The starting design was a 71-residue minibinder with three helices, modelled against the EKC/KEOPS complex subunit Tprkb-like protein from Psyllidae. Every structure and binding outcome here was computed, and none was measured.

Target: MIDNIHQTPLENKSHIAYQVLLTNVKNTKQLRELIFANQLNCCLIKPKLIVDPWIVSVAANRALESELANTMITKSIYTETLYNLSSSKNISESLKQFSVQDDESDVLAMVITCDVTGEEMGNVIKQIEGNIVPIEKLKDIVDEKLVCKLHGINEKELKVSDLSNSVLAHMSYKEFK

Starting binder: SEELRQELYEKLGPIFFKAIRQGRNALTKEEKAKIKKIKKEYVEDDGDEMEFRLAVGPNMRLFMNAVLARN

The two are predicted to dock like this:
């Protein structure tokens, strides 16, 4: 159980980003409805777009820091995290691209919280009807070609770079095109 | 190249580090203008853009590893 929960203490020392990878999720539509109704507090990310859970931790850290500085452009730290993962400056497009959709069954669940015990993530997981798998299985789910297409990364770059670093570069500077 | 990576670390590091930590809205107009100026100096075509990304990515990984590891 604990070995399947990825944890990143964030720059703000009181918060942790928790990530759990699930497959065969049967109730994605219900989960999305609960999130929209503010009855479930988490981010549900498409695993096929995530090359490395550490990238999600960077996006979550930026979201929390933006919330604390009152510079967020979306309504919550979870929508802000999805926006931060995207190459798009369009909020709606970013959320649609990176948030799981009703008919998807692979889910990367993420929670940002002051709870150091993991109970809050545990309560979120209890509502997800699916199989928890090791986070390392992300490498078997990620669609690297789709990631490259979304970020404009060509095949030549893959031969000479770590894709995670290329995505990180896009997160850093693409906004200044 | 390693030379480009080091040069960009020295010239733009603090601004990129602020952007990756806090997002674009945290940057001043002067900081945004500096990024555009330096990028224009180094990037003329798609090949240059790739080299720019290859230099920037490792700098950002190094920085964020240090930031998140301190916690």
């Amino acid at each position: 159980m604990i070995d399947n929960i990825h944890q990143t203490p964030l720059e703000n020392k009181s918060h942790i980003a928790y990530q759990v990878l699930l497959t065969n999720v049967k109730n994605t539509k219900q989960l999305r409805e609960l999130i929209f109704a503010n009855q479930l507090n988490c981010c549900l990310i498409k695993p096929k777009l995530i090359v490395d859970p550490w990238i999600v931790s960077v996006a979550a850290n930026r979201a929390l820091e933006s919330e604390l500085a009152n510079t967020m452009i979306t309504k919550s730290i979870y929508t802000e995290t999805l926006y931060n993962l995207s190459s798009s400056k369009n909020i709606s497009e970013s959320l649609k691209q990176f948030s799981v959709q009703d008919d998807e069954s692979d889910v990367l669940a993420m929670v940002i919280t002051c709870d150091v015990t993991g109970e809050e993530m545990g309560n979120v997981i209890k509502q997800i009807e699916g199989n928890i798998v090791p986070i390392e299985k992300l490498k078997d789910i990620v669609d690297e070609k789709l990631v490259c297409k979304l970020h404009g990364i060509n095949e030549k770059e893959l031969k000479v770079s770590d894709l995670s670093n290329s995505v990180l570069a896009h997160m850093s500077y693409k906004e200044f095109k | 190249s390693e030379e480009l990576r080091q040069e960009l670390y020295e010239k733009l590091g603090p601004i990129f580090f602020k952007a990756i930590r806090q997002g674009r809205n945290a940057l001043t107009k002067e900081e945004k203008a500096k990024i555009k100026k330096i990028k224009k100096e180094y990037v003329e075509d798609d090949g240059d853009e790739m080299e720019f990304r290859l230099a920037v990515g490792p700098n950002m990984r190094l920085f964020m590893n240090a930031v998140l590891a301190r916690n």

Helix 3 supplied much of the interface. Its Arg53 formed a salt bridge with target Glu157, its Arg61 hydrogen-bonded to target Ser164 and Asn165, and its Met64 lay against target Trp54 and Val58. Helix 1 reached target Glu11, Arg62 and Ser66, while side chains from all three helices gathered around the target's Tyr173 and Phe176.

## Mutant 1: V56L

Val56, in binder helix 3, rested against target Ala169. As a variant of the starting design, V56L was predicted to be a much stronger binder. Leu56 reached target Ser172, Tyr173 and Phe176, and elsewhere binder Leu12 met target Phe176 while binder Ala19 and Arg24 made new contacts with target Glu175. The longer hydrophobic side chain probably filled space beside the two aromatic rings that valine could not reach. This mutant became the parent, the design on which further edits were made.

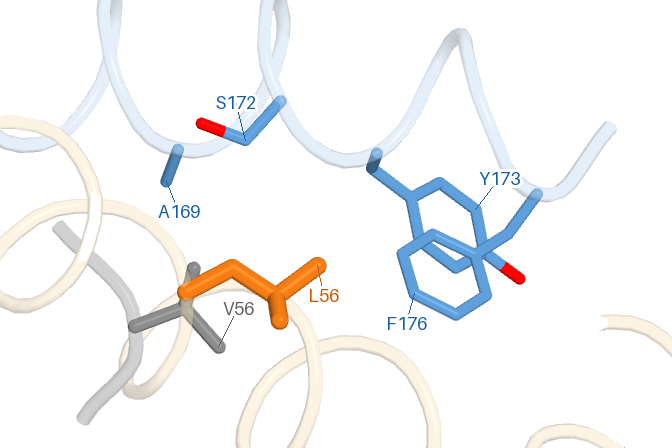
V56L near target Ala169, Ser172, Tyr173 and Phe176, with the old side chain gray, the new one orange and target residues blue. In every panel, a dashed line is a polar contact in that particular model; a bond that most other predictions lack is treated as absent in the text.

## Mutant 2: L12F, R53K, R61I

Binder Leu12 touched target Phe176, Arg53 engaged target Glu157, Ala169, His170 and Tyr173, and Arg61 contacted target Trp54, Ser164, Asn165 and Leu168. This trio versus the parent: much weaker in the prediction. Phe12 had no stable partner, Lys53 kept only target Tyr173, and Ile61 merely leaned on target Asn165. Losing the arginines' salt bridge and hydrogen bonds was a plausible cause, though the edits were not separated.

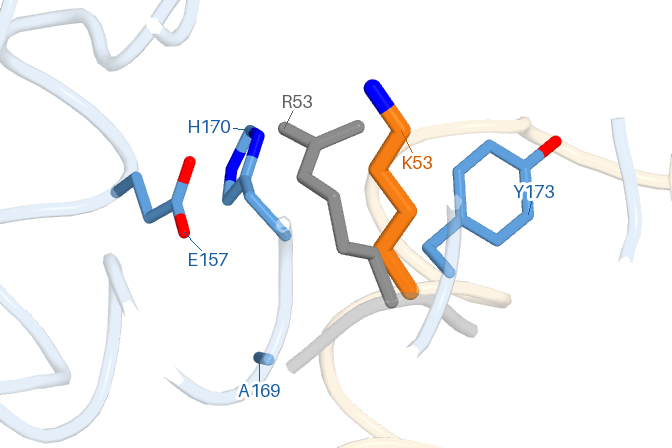
R53K with target Glu157, Ala169, His170 and Tyr173.

## Mutant 3: L12K, N25D, R70Q

Binder Leu12 sat against target Phe176, the loop residue Asn25 against target Thr71 and Ile73, and Arg70 grazed target Lys13. In sum, these edits were a large predicted setback. Lys12 and Gln70 made no lasting contact, and Asp25 retained only target Ile73. Swapping a hydrophobic neighbour of Phe176 for a charge may have hurt, but any of the three could have contributed.

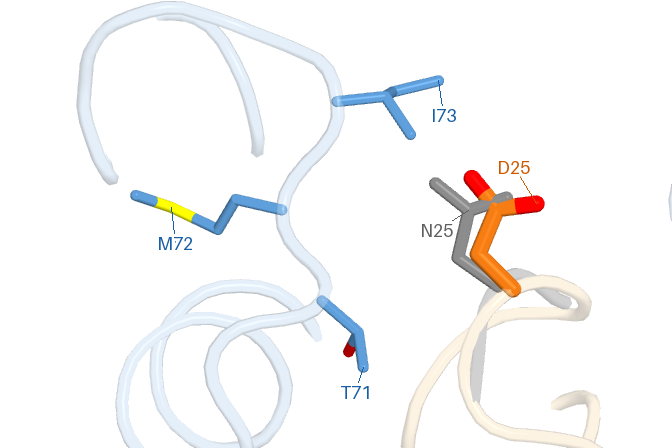
N25D with target Thr71, Met72 and Ile73.

## Mutant 4: K36R

Lys36, in binder helix 2, had no consistent contact with the target. K36R was modelled as about as effective a binder as the parent. Arg36 found no partner either, so a swap that preserved the charge probably had little to alter. The parent was retained.

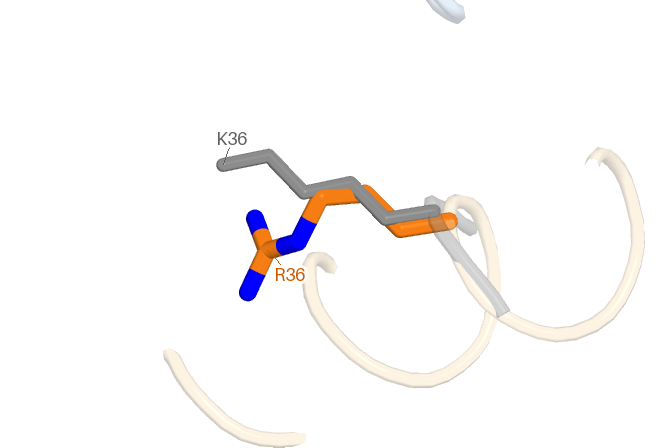
K36R, with no target residue close enough to draw.

## Mutant 5: K40E

Binder Lys40, a turn further along, also lacked a steady partner. K40E versus the parent: roughly equivalent, as computed. Glu40 stayed out of the interface too, which likely explained why even a charge reversal was tolerated. The edit was not kept.

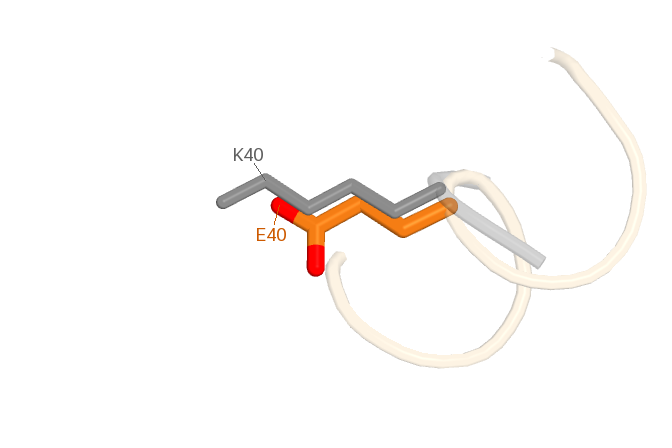
K40E, with no target residue within drawing range.

## Mutant 6: Y9Q

Tyr9, in binder helix 1, made no persistent target contact. The predicted result for Y9Q was a large setback. Gln9 made none either, but the binder's Leu12, Ala19 and Arg21 lost contacts with target Phe176, Glu175 and Glu65 respectively, despite gains at binder Ile20 and Asn25. The aromatic ring may have helped position helix 1 within the binder's own fold.

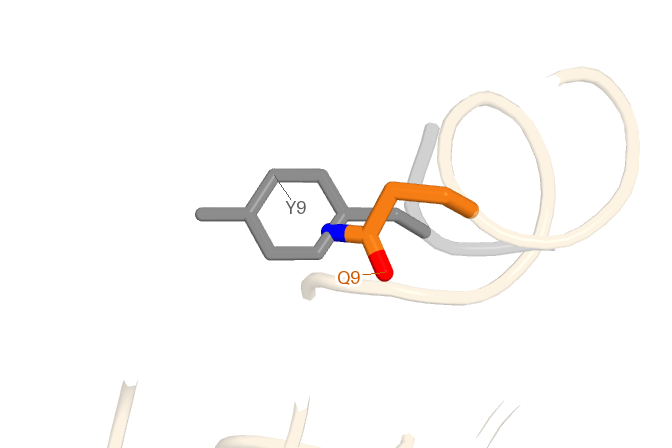
Y9Q, with no target residue near enough to show.

## Mutant 7: R24Y, M50N, M60Y

Binder Arg24 hydrogen-bonded from its loop to the backbone of target Glu175. In helix 3, Met50 lay on target Lys156 and Glu157, and Met60 on target Leu168 and Ser172. This variant of the parent was predicted to be a far weaker binder. Tyr24 traded the hydrogen bond for packing against target Glu175 and Phe176, Asn50 only brushed target Glu157, and Tyr60 kept just target Ser172. The flexible methionines may have fitted better, but no edit could be singled out.

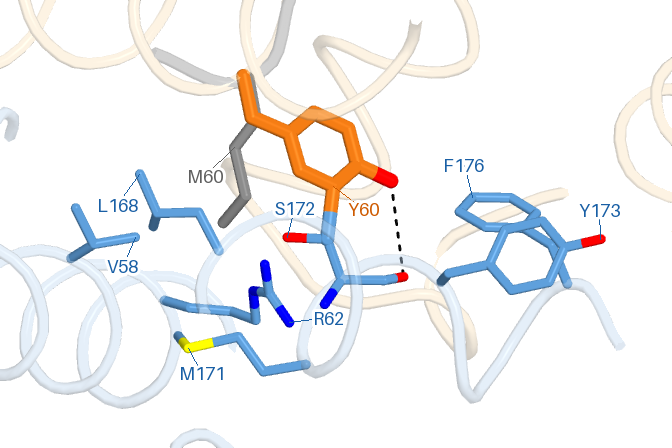
M60Y among target Val58, Arg62, Leu168, Ser172 and Phe176.

## Mutant 8: R70T

Arg70, at the end of binder helix 3, had only a glancing contact with target Lys13. R70T against the parent: far weaker by prediction. The mutant could not be placed reliably on the target, and so slight a contact did not explain that.

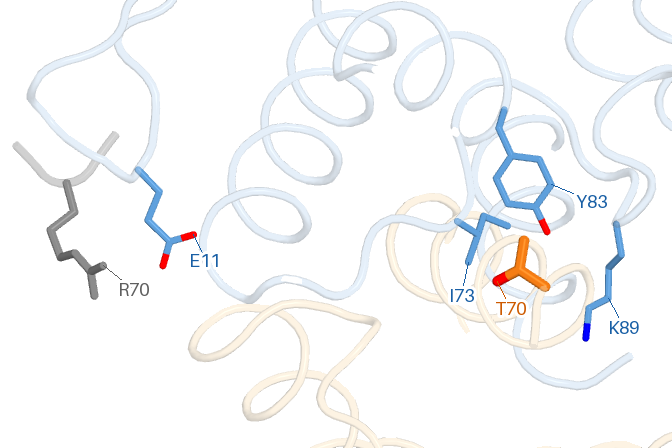
R70T laid onto the parent's pose, with target Glu11, Ile73, Tyr83 and Lys89.

## Mutant 9: R70E

The same arginine, skimming target Lys13, became glutamate. R70E amounted to a major predicted setback, again without a trustworthy pose. Glutamine, threonine and glutamate all removed a positive charge here, so longer-range attraction, perhaps to target Glu11, may have mattered.

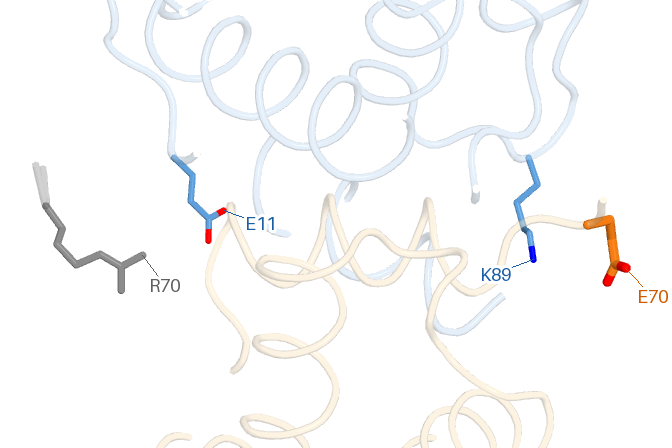
R70E laid onto the parent's pose, with target Glu11 and Lys89.

## Mutant 10: M64T

Met64, in binder helix 3, nestled against target Trp54 and Val58. M64T was computed to be a much weaker binder than the parent. Thr64 touched the same pair, but binder Leu12, Phe16 and Ala19 lost contacts near the target's C-terminus. Threonine is short, polar and less suited to helices, and it probably covered this hydrophobic patch poorly.

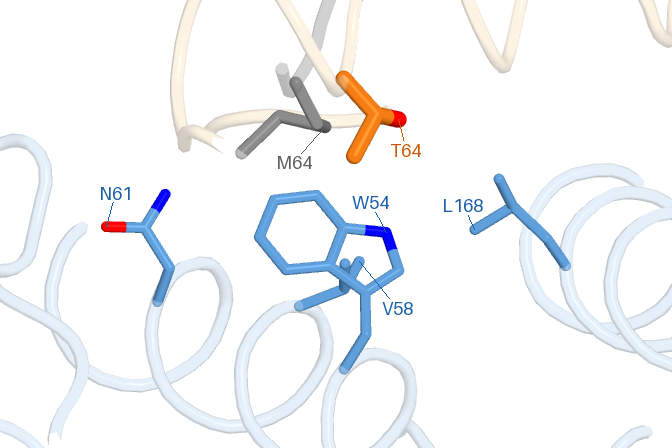
M64T with target Trp54, Val58, Asn61 and Leu168.

## Mutant 11: R53L

Binder Arg53 paired with target Glu157, hydrogen-bonded to target His170 and lay along target Ala169 and Tyr173. R53L versus the parent: predicted to be far weaker. No dependable binding mode emerged. Leucine cannot make those polar interactions, and lysine had also lost them in mutant 2, suggesting that the site favored arginine's reach and guanidinium group over charge or bulk alone.

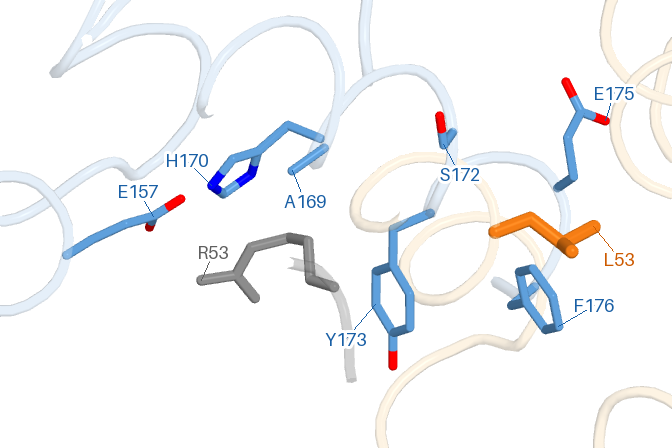
R53L laid onto the parent's pose, with target Glu157, Ala169, His170 and Tyr173.

## Mutant 12: I35N

Ile35, in binder helix 2, packed against target Phe176. Overall, I35N was a predicted setback. Asn35 still touched the ring, but binder Lys39 lost its hydrogen bond to that residue's backbone. A polar amide was probably a poorer neighbour for phenylalanine.

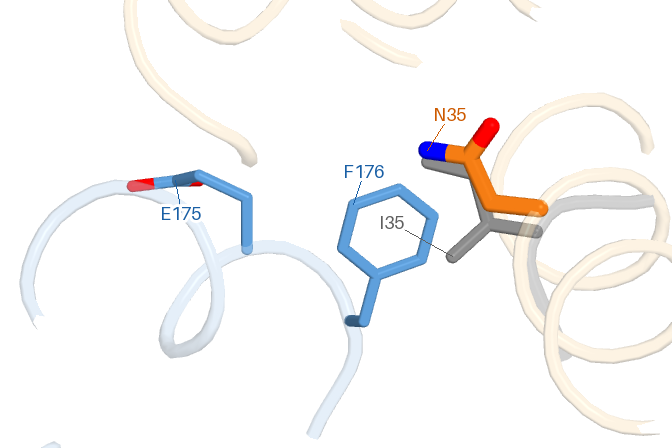
I35N with target Glu175 and Phe176.

## Mutant 13: G23K, K36R, P58K

The binder's loop residue Gly23 scarcely reached target Arg62 and Glu175, while Lys36 in helix 2 and Pro58 in helix 3 had no stable partners. As a variant of the parent, this mutant was predicted to be a stronger binder. Lys23 formed a salt bridge with target Glu80, hydrogen-bonded to target Ser66 and Asn84, and rested on target Tyr83. Arg36 and Lys58 remained unengaged. The new loop contacts may have helped, as may removing a proline from a helix, but only K36R had been tried alone, with little effect. All three edits went into the new parent.

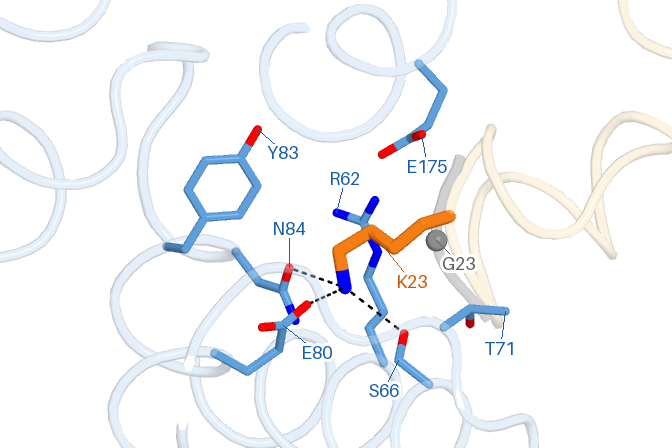
G23K with target Arg62, Ser66, Glu80, Tyr83 and Asn84.

## Mutant 14: N71I

The binder's terminal Asn71 hydrogen-bonded to the backbone of target Gln7. N71I versus the parent: about equivalent in the model. Ile71 held no contact, while binder Gln22, Lys23 and Lys39 gained some. A hydrogen bond at a mobile chain end was probably worth little. The parent stayed unchanged.

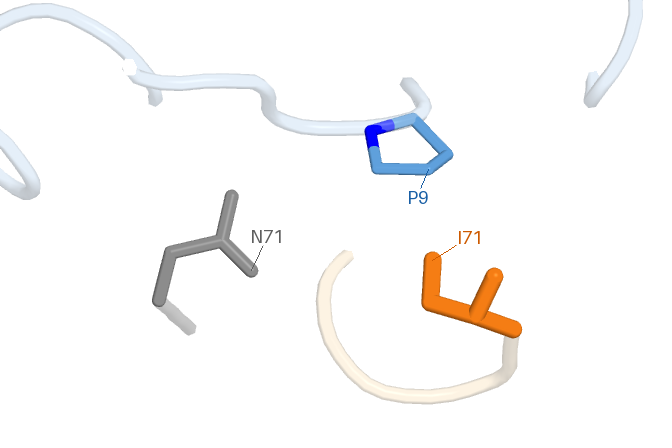
N71I near target Pro9, with the parent laid onto the mutant's pose.

## Mutant 15: Q22E, R36K, L56P

Gln22, in binder helix 1, contacted target Ala69 and Thr71, Arg36 had no regular partner, and Leu56 lay against target Tyr173 and Phe176. Together these edits were a severe predicted setback. There was no reliable pose to read contacts from. Proline was the likeliest culprit, since it could distort helix 3 while removing leucine's packing, but it was not tested alone.

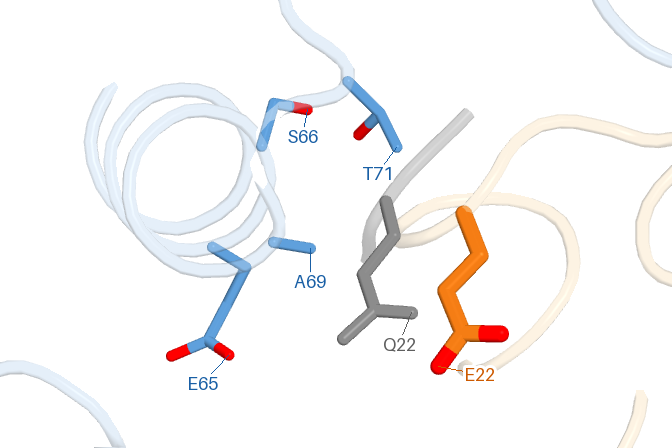
Q22E with target Glu65, Ser66, Ala69 and Thr71.

## Mutant 16: F52N

Phe52, in binder helix 3, sat against target Tyr173 and Phe176. F52N was predicted to bind far more weakly than the parent. No convincing placement was found. A small polar residue presumably could not hold this aromatic cluster together.

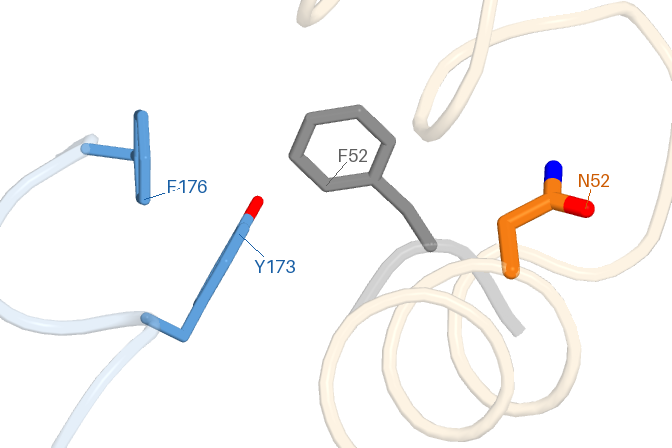
F52N with target Tyr173 and Phe176.

## Mutant 17: N65E

Asn65, in binder helix 3, only brushed target Trp54. The computed verdict on N65E was an improvement. The new glutamate packed against that tryptophan, and the pose shifted. Binder Asn25 gained target Glu11, Asn61 and Glu65, while binder Leu12 and Phe16 left target Phe176. Glutamate's longer, helix-friendly side chain may have suited the ring, though its effect could not be separated from the shift. The edit was kept.

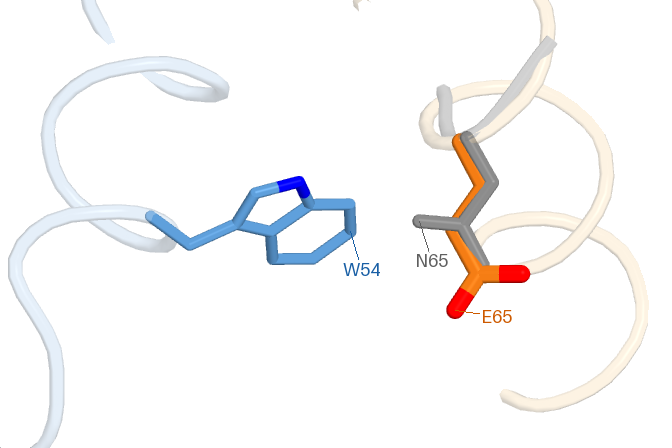
N65E with target Trp54.

## The resulting design

Mutant 17 was the best overall, carrying G23K, K36R, V56L, P58K and N65E. It was predicted to bind far better than the start, with a confidently modelled interface.

Final binder: SEELRQELYEKLGPIFFKAIRQKRNALTKEEKAKIRKIKKEYVEDDGDEMEFRLALGKNMRLFMEAVLARN

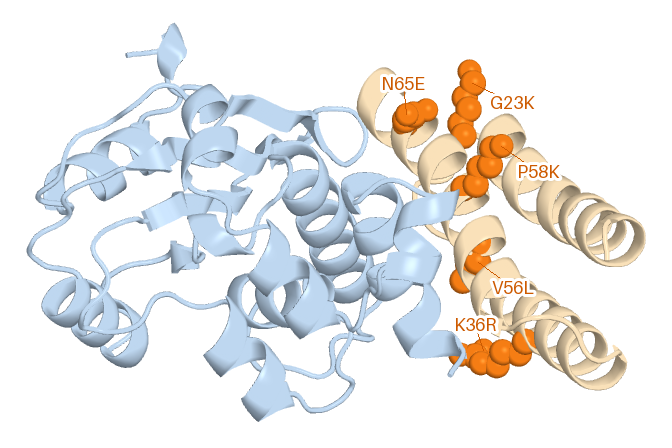
The whole final complex, with the target pale blue, the binder pale orange and side chains that differ from the start as orange spheres.

The predictions favored hydrophobic side chains around target Tyr173 and Phe176: leucine at binder position 56, phenylalanine at 52 and isoleucine at 35. They also favored arginine at 53 for target Glu157 and His170 and, less certainly, at 61 for target Ser164 and Asn165. Against target Trp54, they preferred the long side chains of binder Met64 and Glu65. Helix 1 and Lys23 no longer made steady contacts in the final pose, so helices 2 and 3 looked like the more dependable anchors.

The changes to avoid were small polar residues against the target's aromatic rings and, probably, proline in helix 3. Binder positions 36, 40 and 71 tolerated the swaps tried, but sparse contact did not guarantee freedom: the predictions strongly favored keeping binder Tyr9 and Arg70.